Target, a DUF6915 domain-containing protein: MTPWKHSESSVQKWGGEPEDYIEIHQWLDETKQYTGDWRHRAMRHHSAGVEWGIKKFGHAIVSSNGRKVPVKMILERHITEDCGFVPTPQDWLNTMTVQPWMLKVQKKSIEMKLVVE

Starting design, a minibinder of 94 residues: SDKEKIQRDLESLRAILQAKMRAAQAAGGGGADNPDLRFLIFFFLFLAAHMLGIDDSELSPEDIMKDPKAAARRLQKKLKEKGIDIDLSFIIDS

Predicted starting complex, target first:
């Protein structure tokens, strides 16, 4: 989902306008600029990323409809919409593989877009 | 943040990364030029930086991608400053 689609989902859940939520959703997805693919989610789509987001945005926002909405819930809803659950950083690291047997059966390589001098 | 929690989380992540590096070496694909290992090392260093309170303006994802060993050396200094006993020589000396 795009950050705007996540913002519309937040409005559906808690009311207000998409503009109330967009900054939080953009922050979760801005890591796409580093990888250019789904692997960017490993950077912030996890339980530690929820903690970092709360530190950045505070514990709650007040939507334009006057409702106090916990930032934790906004972050967790976004991650769940993308991943089906809120992984830990360990979940991401364990599932991203360089195991020898996986290389033999892997049909398509996952490439990281790297900034190289 | 709780120093003991940071210690436990980083030990857990380091153990997972080291196991994957050993598996890659056993398969003959070890070393820093393995693209899958490069991403995992990047991901670990990125996590470690944020857990240590180093934000993107101080050590950006691009900085880590460009020179993972330099990033690891910087994080090793920060770990020592905070009294956290995690050894990153497996990256620095790789």
């Amino acid at each position: 989902m795009t950050p705007w689609k996540h913002s519309e989902s937040s409005v559906q859940k808690w009311g207000g306008e998409p503009e109330d939520y967009i900054e939080i959703h953009q922050w979760l997805d801005e890591t796409k600029q580093y990888t250019g693919d789904w692997r960017h989610r490993a950077m912030r789509h996890h339980s530690a990323g929820v903690e970092w987001g709360i530190k950045k945005f505070g514990h709650a926002i007040v939507s334009s409809n006057g409702r106090k909405v916990p930032v934790k819930m906004i972050l967790e809803r976004h991650i769940t919409e993308d991943c089906g659950f809120v992984p830990t950083p360990q979940d991401w690291l364990n599932t991203m593989t360089v195991q020898p047997w996986m290389l033999k059966v892997q049909k398509k390589s996952i490439e990281m877009k790297l900034v190289v001098e | 943040s709780d120093k003991e929690k940071i210690q436990r989380d980083l030990e857990s992540l380091r153990a997972i990364l080291q196991a994957k590096m050993r598996a890659a070496q056993a398969a003959g694909g070890g070393g820093a030029d393995n693209p899958d290992l490069r991403f995992l090392i990047f991901f670990f260093l990125f996590l470690a930086a944020h857990m240590l309170g180093i934000d993107d303006s101080e050590l950006s994802p691009e900085d880590i991608m460009k020179d993972p060993k330099a990033a690891a050396r910087r994080l090793q200094k920060k770990l020592k400053e905070k009294g956290i006993d995690i050894d990153l020589s497996f990256i620095i000396d790789s």

The site on the target was a largely hydrophobic surface made of helices and adjoining loops. One stretch of the chain supplied Tyr34, Ala42, Met43, Ala48 and Trp52, together with the charged Arg39 and Arg44. Another supplied Pro89, Gln90, Trp92, Leu93 and Asn94, then ran through a loop bearing Met96 and Val98 to Met102.

The starting binder laid its second helix across this surface, presenting Phe39, Leu40, Phe42, Phe43, Phe46, Leu47 and His50. Its first helix met the target's Pro89 to Met96 segment through Leu13, Ile16 and Lys20. Its third helix rested on target Tyr34, and its loop residue Asp56 formed a salt bridge with target Arg44. All structures described here, and every gain, loss or tie, were computed rather than measured. Each design was made from the best one so far, called the baseline.

## Design 1: F46Y and M51F

Relative to the starting design, F46Y and M51F together made the predicted interaction with the target stronger. Both positions lay in the binder's second helix. Phe46 had rested against target Met43 and Trp52, and tyrosine kept those contacts while adding a hydrogen bond to target Arg44. Met51 had made no lasting contact, whereas Phe51 reached target Ala48. Either the polar bond or the added nonpolar contact could have accounted for the gain. Both changes were carried forward in the new baseline.

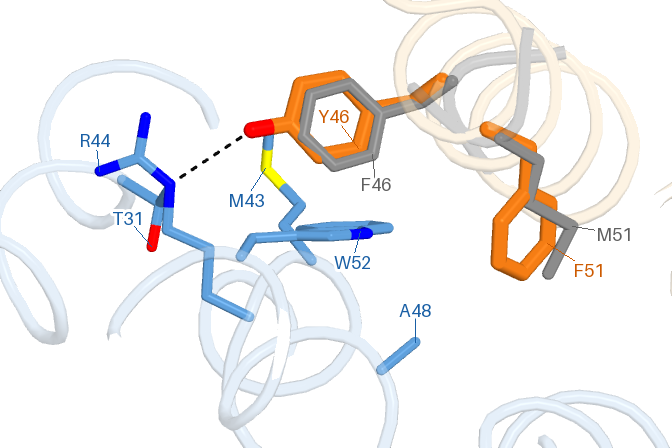
F46Y and M51F beside target Met43, Arg44, Ala48 and Trp52, with old side chains in gray, new ones in orange and target residues in blue. The close-ups each come from a single predicted structure, whose polar contacts are dashed; the text goes by what most predictions agree on, which may be fewer bonds.

## Design 2: L40Y and Y46F

For L40Y combined with Y46F, predicted affinity diminished versus the baseline. Leu40, in the second helix, had lain against target Leu93 and Met96. Tyr40 kept both neighbours and hydrogen-bonded to the Met96 backbone, while binder Lys20 gained contact with Leu93. The return to Phe46 preserved the packing with target Met43 and Trp52 but removed the bond to Arg44. This design alone could not apportion the loss, and neither change was kept.

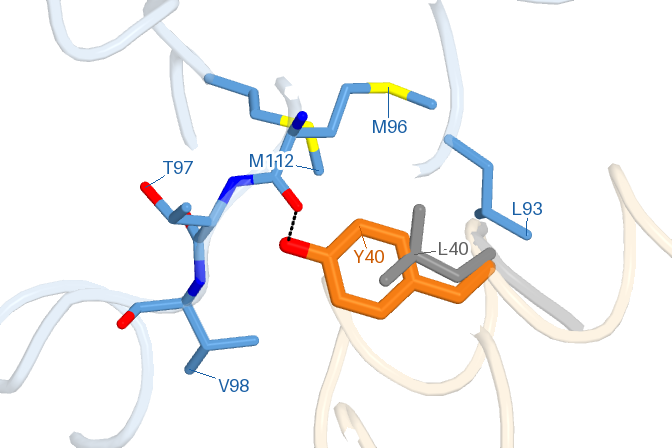
L40Y near target Leu93, Met96, Thr97 and Val98, with the old binder laid onto the new pose.

## Design 3: L40A

Given L40A, modelled binding stayed about level. The small alanine still touched target Met96 but no longer reached Leu93. Elsewhere, binder Lys20 gained contact with both of those residues, and binder Phe43 met target His46. These adjustments may have made up for the missing part of the leucine. The baseline retained Leu40.

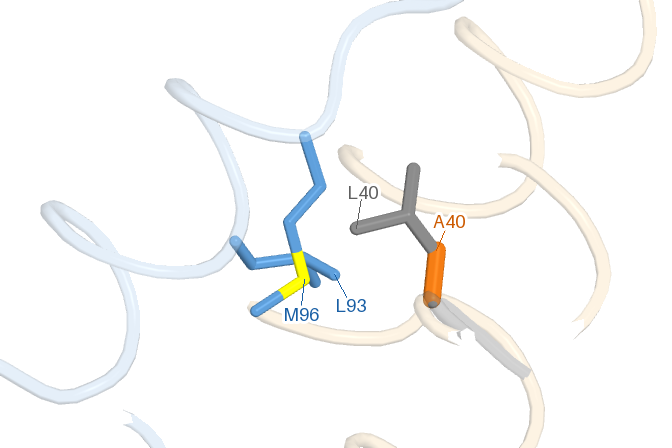
L40A beside target Leu93 and Met96, with the old binder superimposed on the new pose.

## Design 4: L40Y

With L40Y alone in place, the binder was predicted to underperform the baseline. Tyr40 again lay against target Leu93 and Met96 and bonded to the Met96 backbone, and binder Lys20 again met Leu93. This change was thus enough to cause a loss without Y46F. Since alanine had been tolerated here, the likely difficulty was accommodating a large ring with a polar tip, a cost that the new hydrogen bond apparently did not repay. The change was dropped.

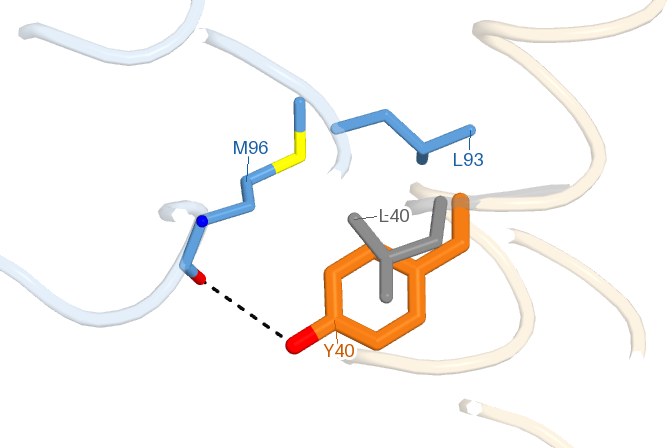
L40Y with target Leu93 and Met96.

## Design 5: P61K

The binder was altered by P61K, and its predicted grip on the target loosened greatly. Pro61, in the third helix, had nestled against target Tyr34 and Met43, of which lysine kept only Met43. The effects spread: binder Met65 left Tyr34, and target Arg44 lost both its hydrogen bond to Tyr46 and its salt bridge to Asp56. A long, charged side chain was probably a poor substitute for the compact, rigid proline ring on this surface. Pro61 stayed.

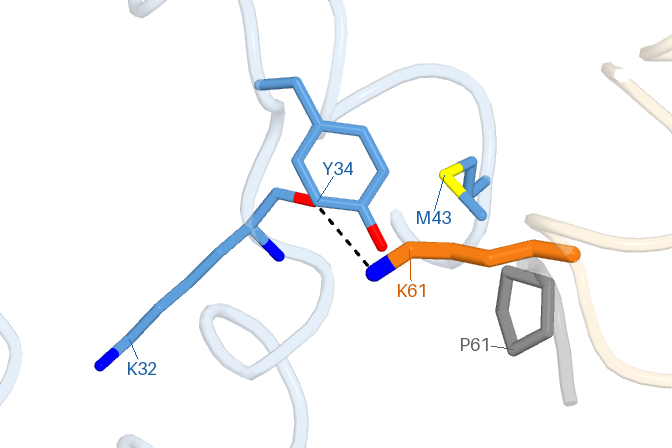
P61K among target Lys32, Tyr34 and Met43.

## Design 6: K5E and Y46K

Compared with the baseline, K5E and Y46K made the computed interaction far weaker. Lys5, in the first helix, had only grazed target Glu51, whereas Tyr46 had engaged target Met43, Trp52 and Arg44. The altered binder could not be placed reliably on the target, so its contacts were unknown. Exchanging an aromatic ring for a positive charge near Arg44 was a plausible cause, although Glu5 might also have been repelled by Glu51. Both changes were discarded.

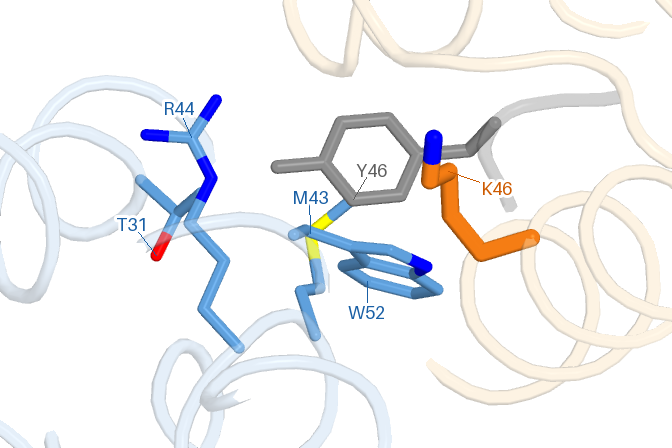
Y46K with target Thr31, Met43, Arg44 and Trp52.

## Design 7: K5S and L13I

After K5S and L13I, both in the first helix, predicted affinity was roughly retained. Ser5 made no persistent contact in place of the lysine's marginal one with target Glu51. Ile13 kept the leucine's contacts with target Gln90 and Leu93 but missed Pro89, and binder Leu40 lost touch with Leu93. This part of the interface seemed to tolerate a modest reshaping of its nonpolar surface. The baseline was unchanged.

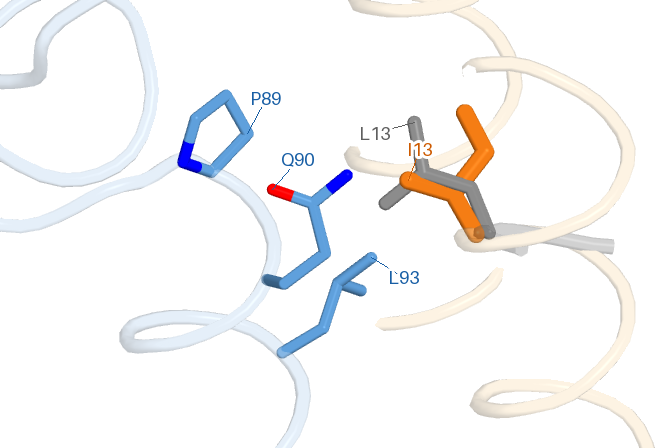
L13I beside target Pro89, Gln90 and Leu93.

## Design 8: P61M

Modelled binding dropped sharply with P61M. Methionine kept the contact with target Tyr34 and reached Thr31 but gave up Met43, which now met binder Phe43. Because an uncharged replacement had also fared badly, charge alone could not explain the sensitivity of position 61. Neither lysine nor methionine touched Tyr34 and Met43 together, which suggested that proline's shape, or its restraint of the backbone, was what mattered. The change was not kept.

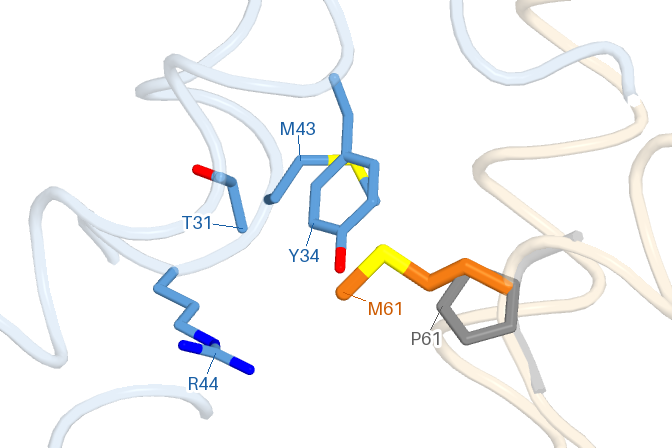
P61M near target Thr31, Tyr34, Met43 and Arg44, with the old binder laid onto the new pose.

## Design 9: L17W

Carrying L17W, the binder fell far short of the baseline in predicted binding. Leu17, in the first helix, had only brushed target Leu93. Tryptophan made fuller contact with it, but the binder shifted on the target and its Leu40 parted from Leu93. In the new position, binder Lys20 and Met21 met target Val98, and Met21 also reached Leu103. The bulky indole may have acted as a wedge, creating contacts at the expense of the overall fit. Leu17 was retained.

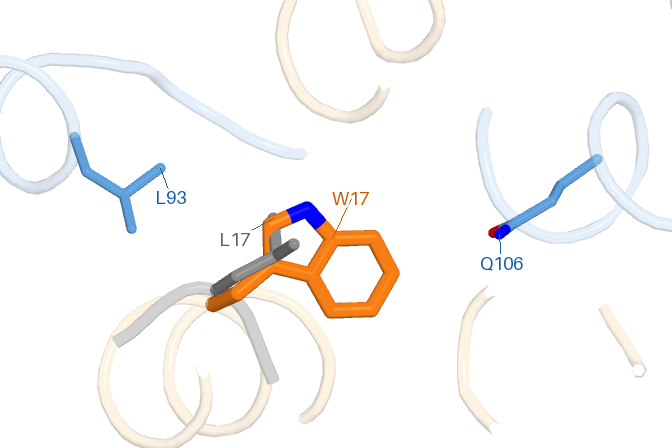
L17W with target Leu93 and Gln106, with the old binder overlaid on the new pose.

## Design 10: L79A

The change L79A tightened the binder's predicted grip. Position 79 lay in the fourth helix, and neither leucine nor alanine there made sustained contact with the target. The differences appeared in the second helix, where Phe39 gained contact with target Thr35 and Leu47 with target His46. A smaller side chain may have let the binder's helices settle differently, but the contacts did not establish a mechanism. L79A joined F46Y and M51F in the baseline.

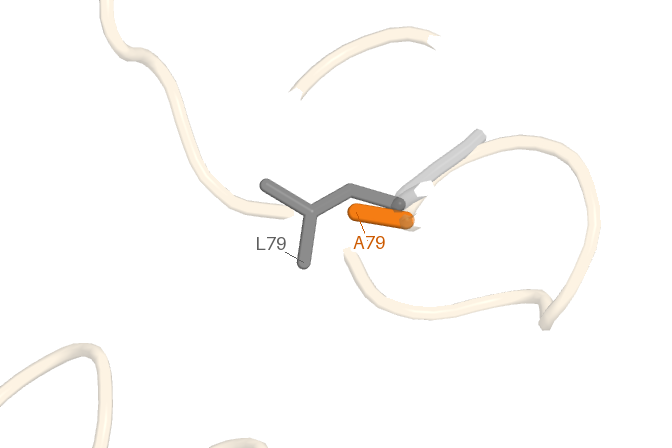
L79A, with the old binder laid onto the new pose and no target residue near enough to be drawn.

## Design 11: F43Y

Relative to this new baseline, F43Y made the predicted interaction weaker. Phe43, central to the second helix, had sat among target Ala42, Trp92 and Leu93. Tyrosine kept these neighbours, touched Met96 and hydrogen-bonded to the Ala42 backbone, while binder Leu47 lost target His46. A hydroxyl must shed its water to enter such nonpolar surroundings, and that penalty, or simple crowding, probably outweighed the new bond. Phe43 stayed.

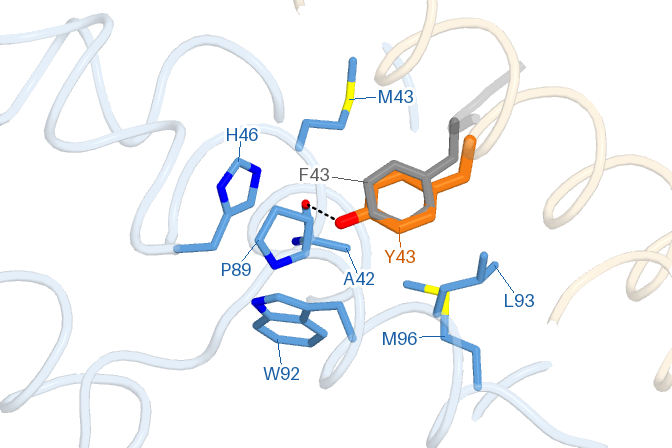
F43Y among target Ala42, His46, Trp92, Leu93 and Met96.

## Design 12: K20R

With K20R, computed affinity diminished versus the baseline. Lys20, in the first helix, had lain along target Asn94 and hydrogen-bonded to its backbone. Arginine bonded to the backbone of target Leu93 and lost the Asn94 contacts. As the positive charge was conserved, the result pointed to geometry: lysine's small ammonium group may have suited this stretch of backbone better than a broad, flat guanidinium. The change was dropped.

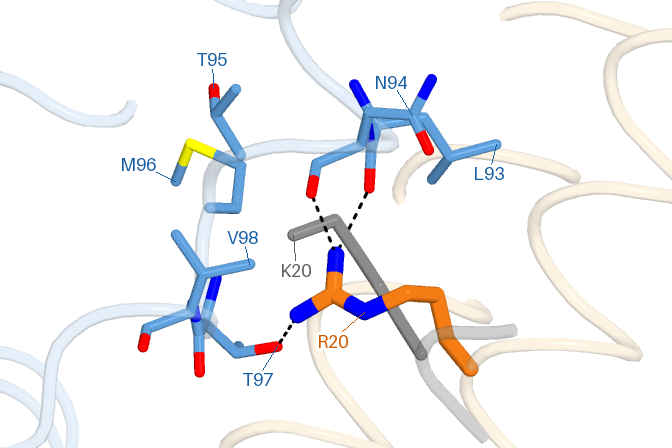
K20R beside the target segment from Leu93 to Val98.

## Design 13: D36R and Y46I

Given D36R and Y46I, predicted binding dropped steeply. In the baseline, Asp36 of the second helix formed a salt bridge with target Arg39; arginine lost this pairing and lay against target Val98. Ile46 kept target Met43 but gave up Trp52 and the bond to Arg44.

The binder also moved. Its Lys5 paired with target Glu51, and its Phe51 met target Trp52 and Pro89, but its Ser12, Phe39 and Pro61 parted from target Gln90, Thr35 and Met43, respectively. A positive charge near Arg39 and the missing ring at position 46 could both have contributed. Neither change was kept.

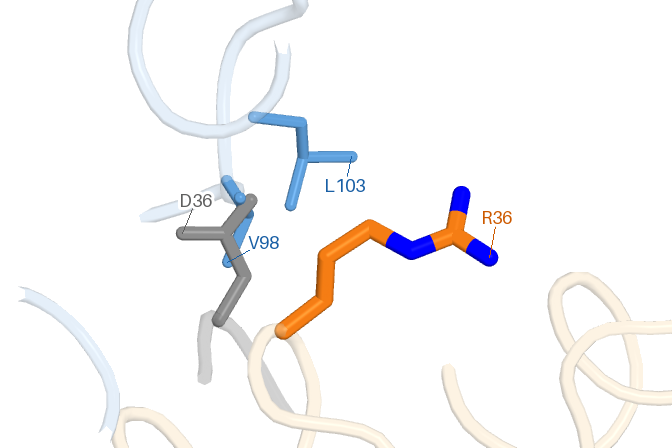
D36R near target Val98 and Leu103, with the old binder superimposed on the new pose.

## Design 14: D9E and Y46D

With D9E and Y46D in place, the binder was predicted to underperform the baseline. In the first helix, Glu9 preserved the hydrogen bond that Asp9 had made to target Gln90. Asp46, however, scarcely reached target Met43 and had none of the tyrosine's contact with Trp52 or Arg44. The binder shifted, and its Asp56 lost the salt bridge to Arg44. The contacts made position 46 the likelier source of the loss, and both changes were set aside.

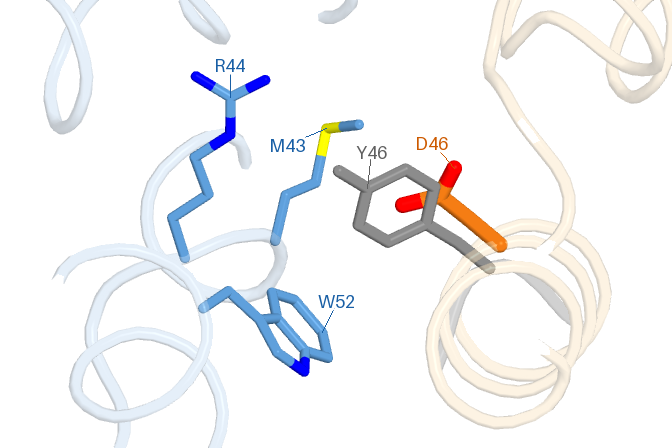
Y46D beside target Met43, Arg44 and Trp52.

## Design 15: Y46D

The binder was altered by Y46D alone, and its modelled grip loosened greatly. Asp46 again made only glancing contact with target Met43, and binder Leu47 lost target His46. No salt bridge formed between the aspartate and target Arg44, and a short, charged side chain was presumably unable to replace a ring covering Met43 and Trp52. The loss had been milder with D9E present, for reasons the contacts did not reveal. Tyr46 was retained.

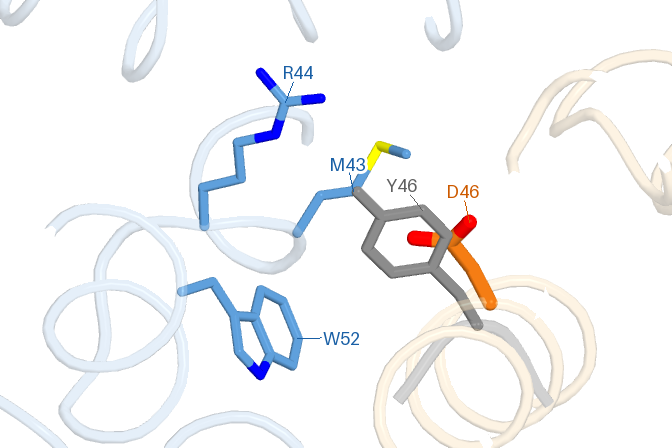
The single change Y46D, with target Met43, Arg44 and Trp52.

## Design 16: D36M

Against the baseline, D36M made the predicted interaction stronger. Methionine gave up the salt bridge to target Arg39 and settled against target Val98 and Met102. Its neighbours in the binder also engaged: Asn34 hydrogen-bonded to the backbone of target Gln99 and touched Leu103, and Pro35 met Met102. Binder Ser12 lost its bond to target Gln90, and Leu47 its contact with target His46. A flexible nonpolar side chain on this hydrophobic patch, with the contacts that accompanied it, appeared to be worth more than the ion pair. D36M entered the baseline.

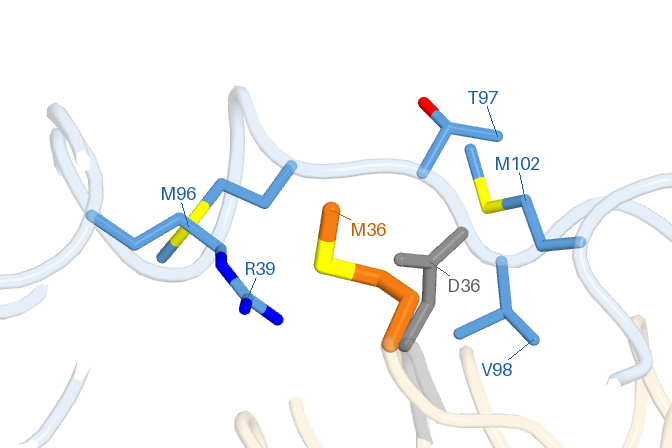
D36M among target Arg39, Met96, Val98 and Met102, with the old binder laid onto the new pose.

## Design 17: M36Y and E62N

For M36Y combined with E62N, predicted affinity fell far below the baseline. Tyr36 kept target Val98 and Met102, and also touched Thr97 and bonded to its backbone. Asn62, in the third helix, rested on target Tyr34 as the glutamate had. Binder Ser12 regained its bond to target Gln90, but Lys20 and Asn34 lost theirs to the backbones of target Leu93 and Gln99, and Pro35 left Met102. Binder Asp56 also came close to the similarly charged target Glu30. The stiff ring may have displaced its neighbours, though its effect could not be separated from that of removing the charge at position 62. Neither change was kept.

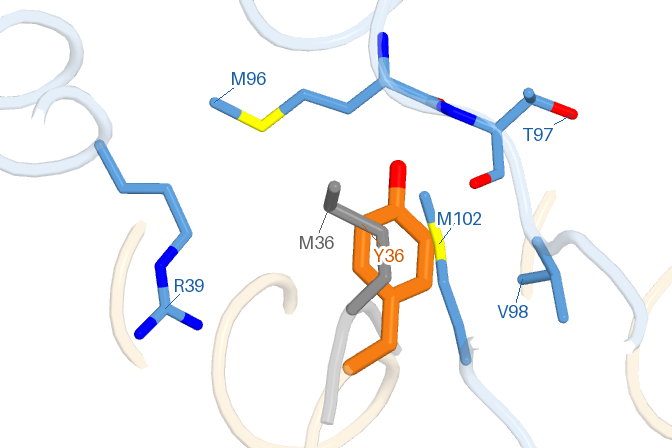
M36Y near target Arg39, Thr97, Val98 and Met102.

## What the predictions favored

The best binder was design 16, which carried D36M, F46Y, M51F and L79A and was predicted, with a confidently modelled interface, to bind far better than the starting design.

Its sequence: SDKEKIQRDLESLRAILQAKMRAAQAAGGGGADNPMLRFLIFFFLYLAAHFLGIDDSELSPEDIMKDPKAAARRLQKKAKEKGIDIDLSFIIDS

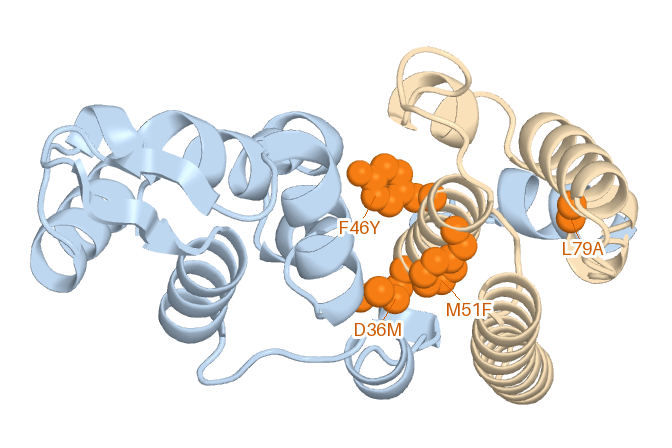
The whole final complex, with the target in pale blue, the binder in pale orange and the side chains changed by D36M, F46Y, M51F and L79A as orange spheres.

The predictions favored a hydrophobic second helix as the core of the interface. Phenylalanine suited binder position 43, against target Ala42, Trp92 and Leu93. Position 46 did best with an aromatic ring over target Met43 and Trp52; tyrosine also bonded to Arg44, although its benefit was never separated from that of Phe51. Position 40 accepted leucine or alanine, and methionine at 36 extended the interface over target Val98 and Met102. On the flanks, the predictions preferred Lys20 against the target backbone around Asn94, and Pro61 against target Tyr34 and Met43. Alanine at 79 helped from outside the interface.

They disfavored bulky rings at binder positions 17 and 40, long side chains in place of Pro61, and every design lacking a ring at 46. An added hydrogen bond was no assurance of better predicted binding: tyrosines at 40 and 43 each bonded to the target backbone, yet each fared worse than the nonpolar residue it replaced.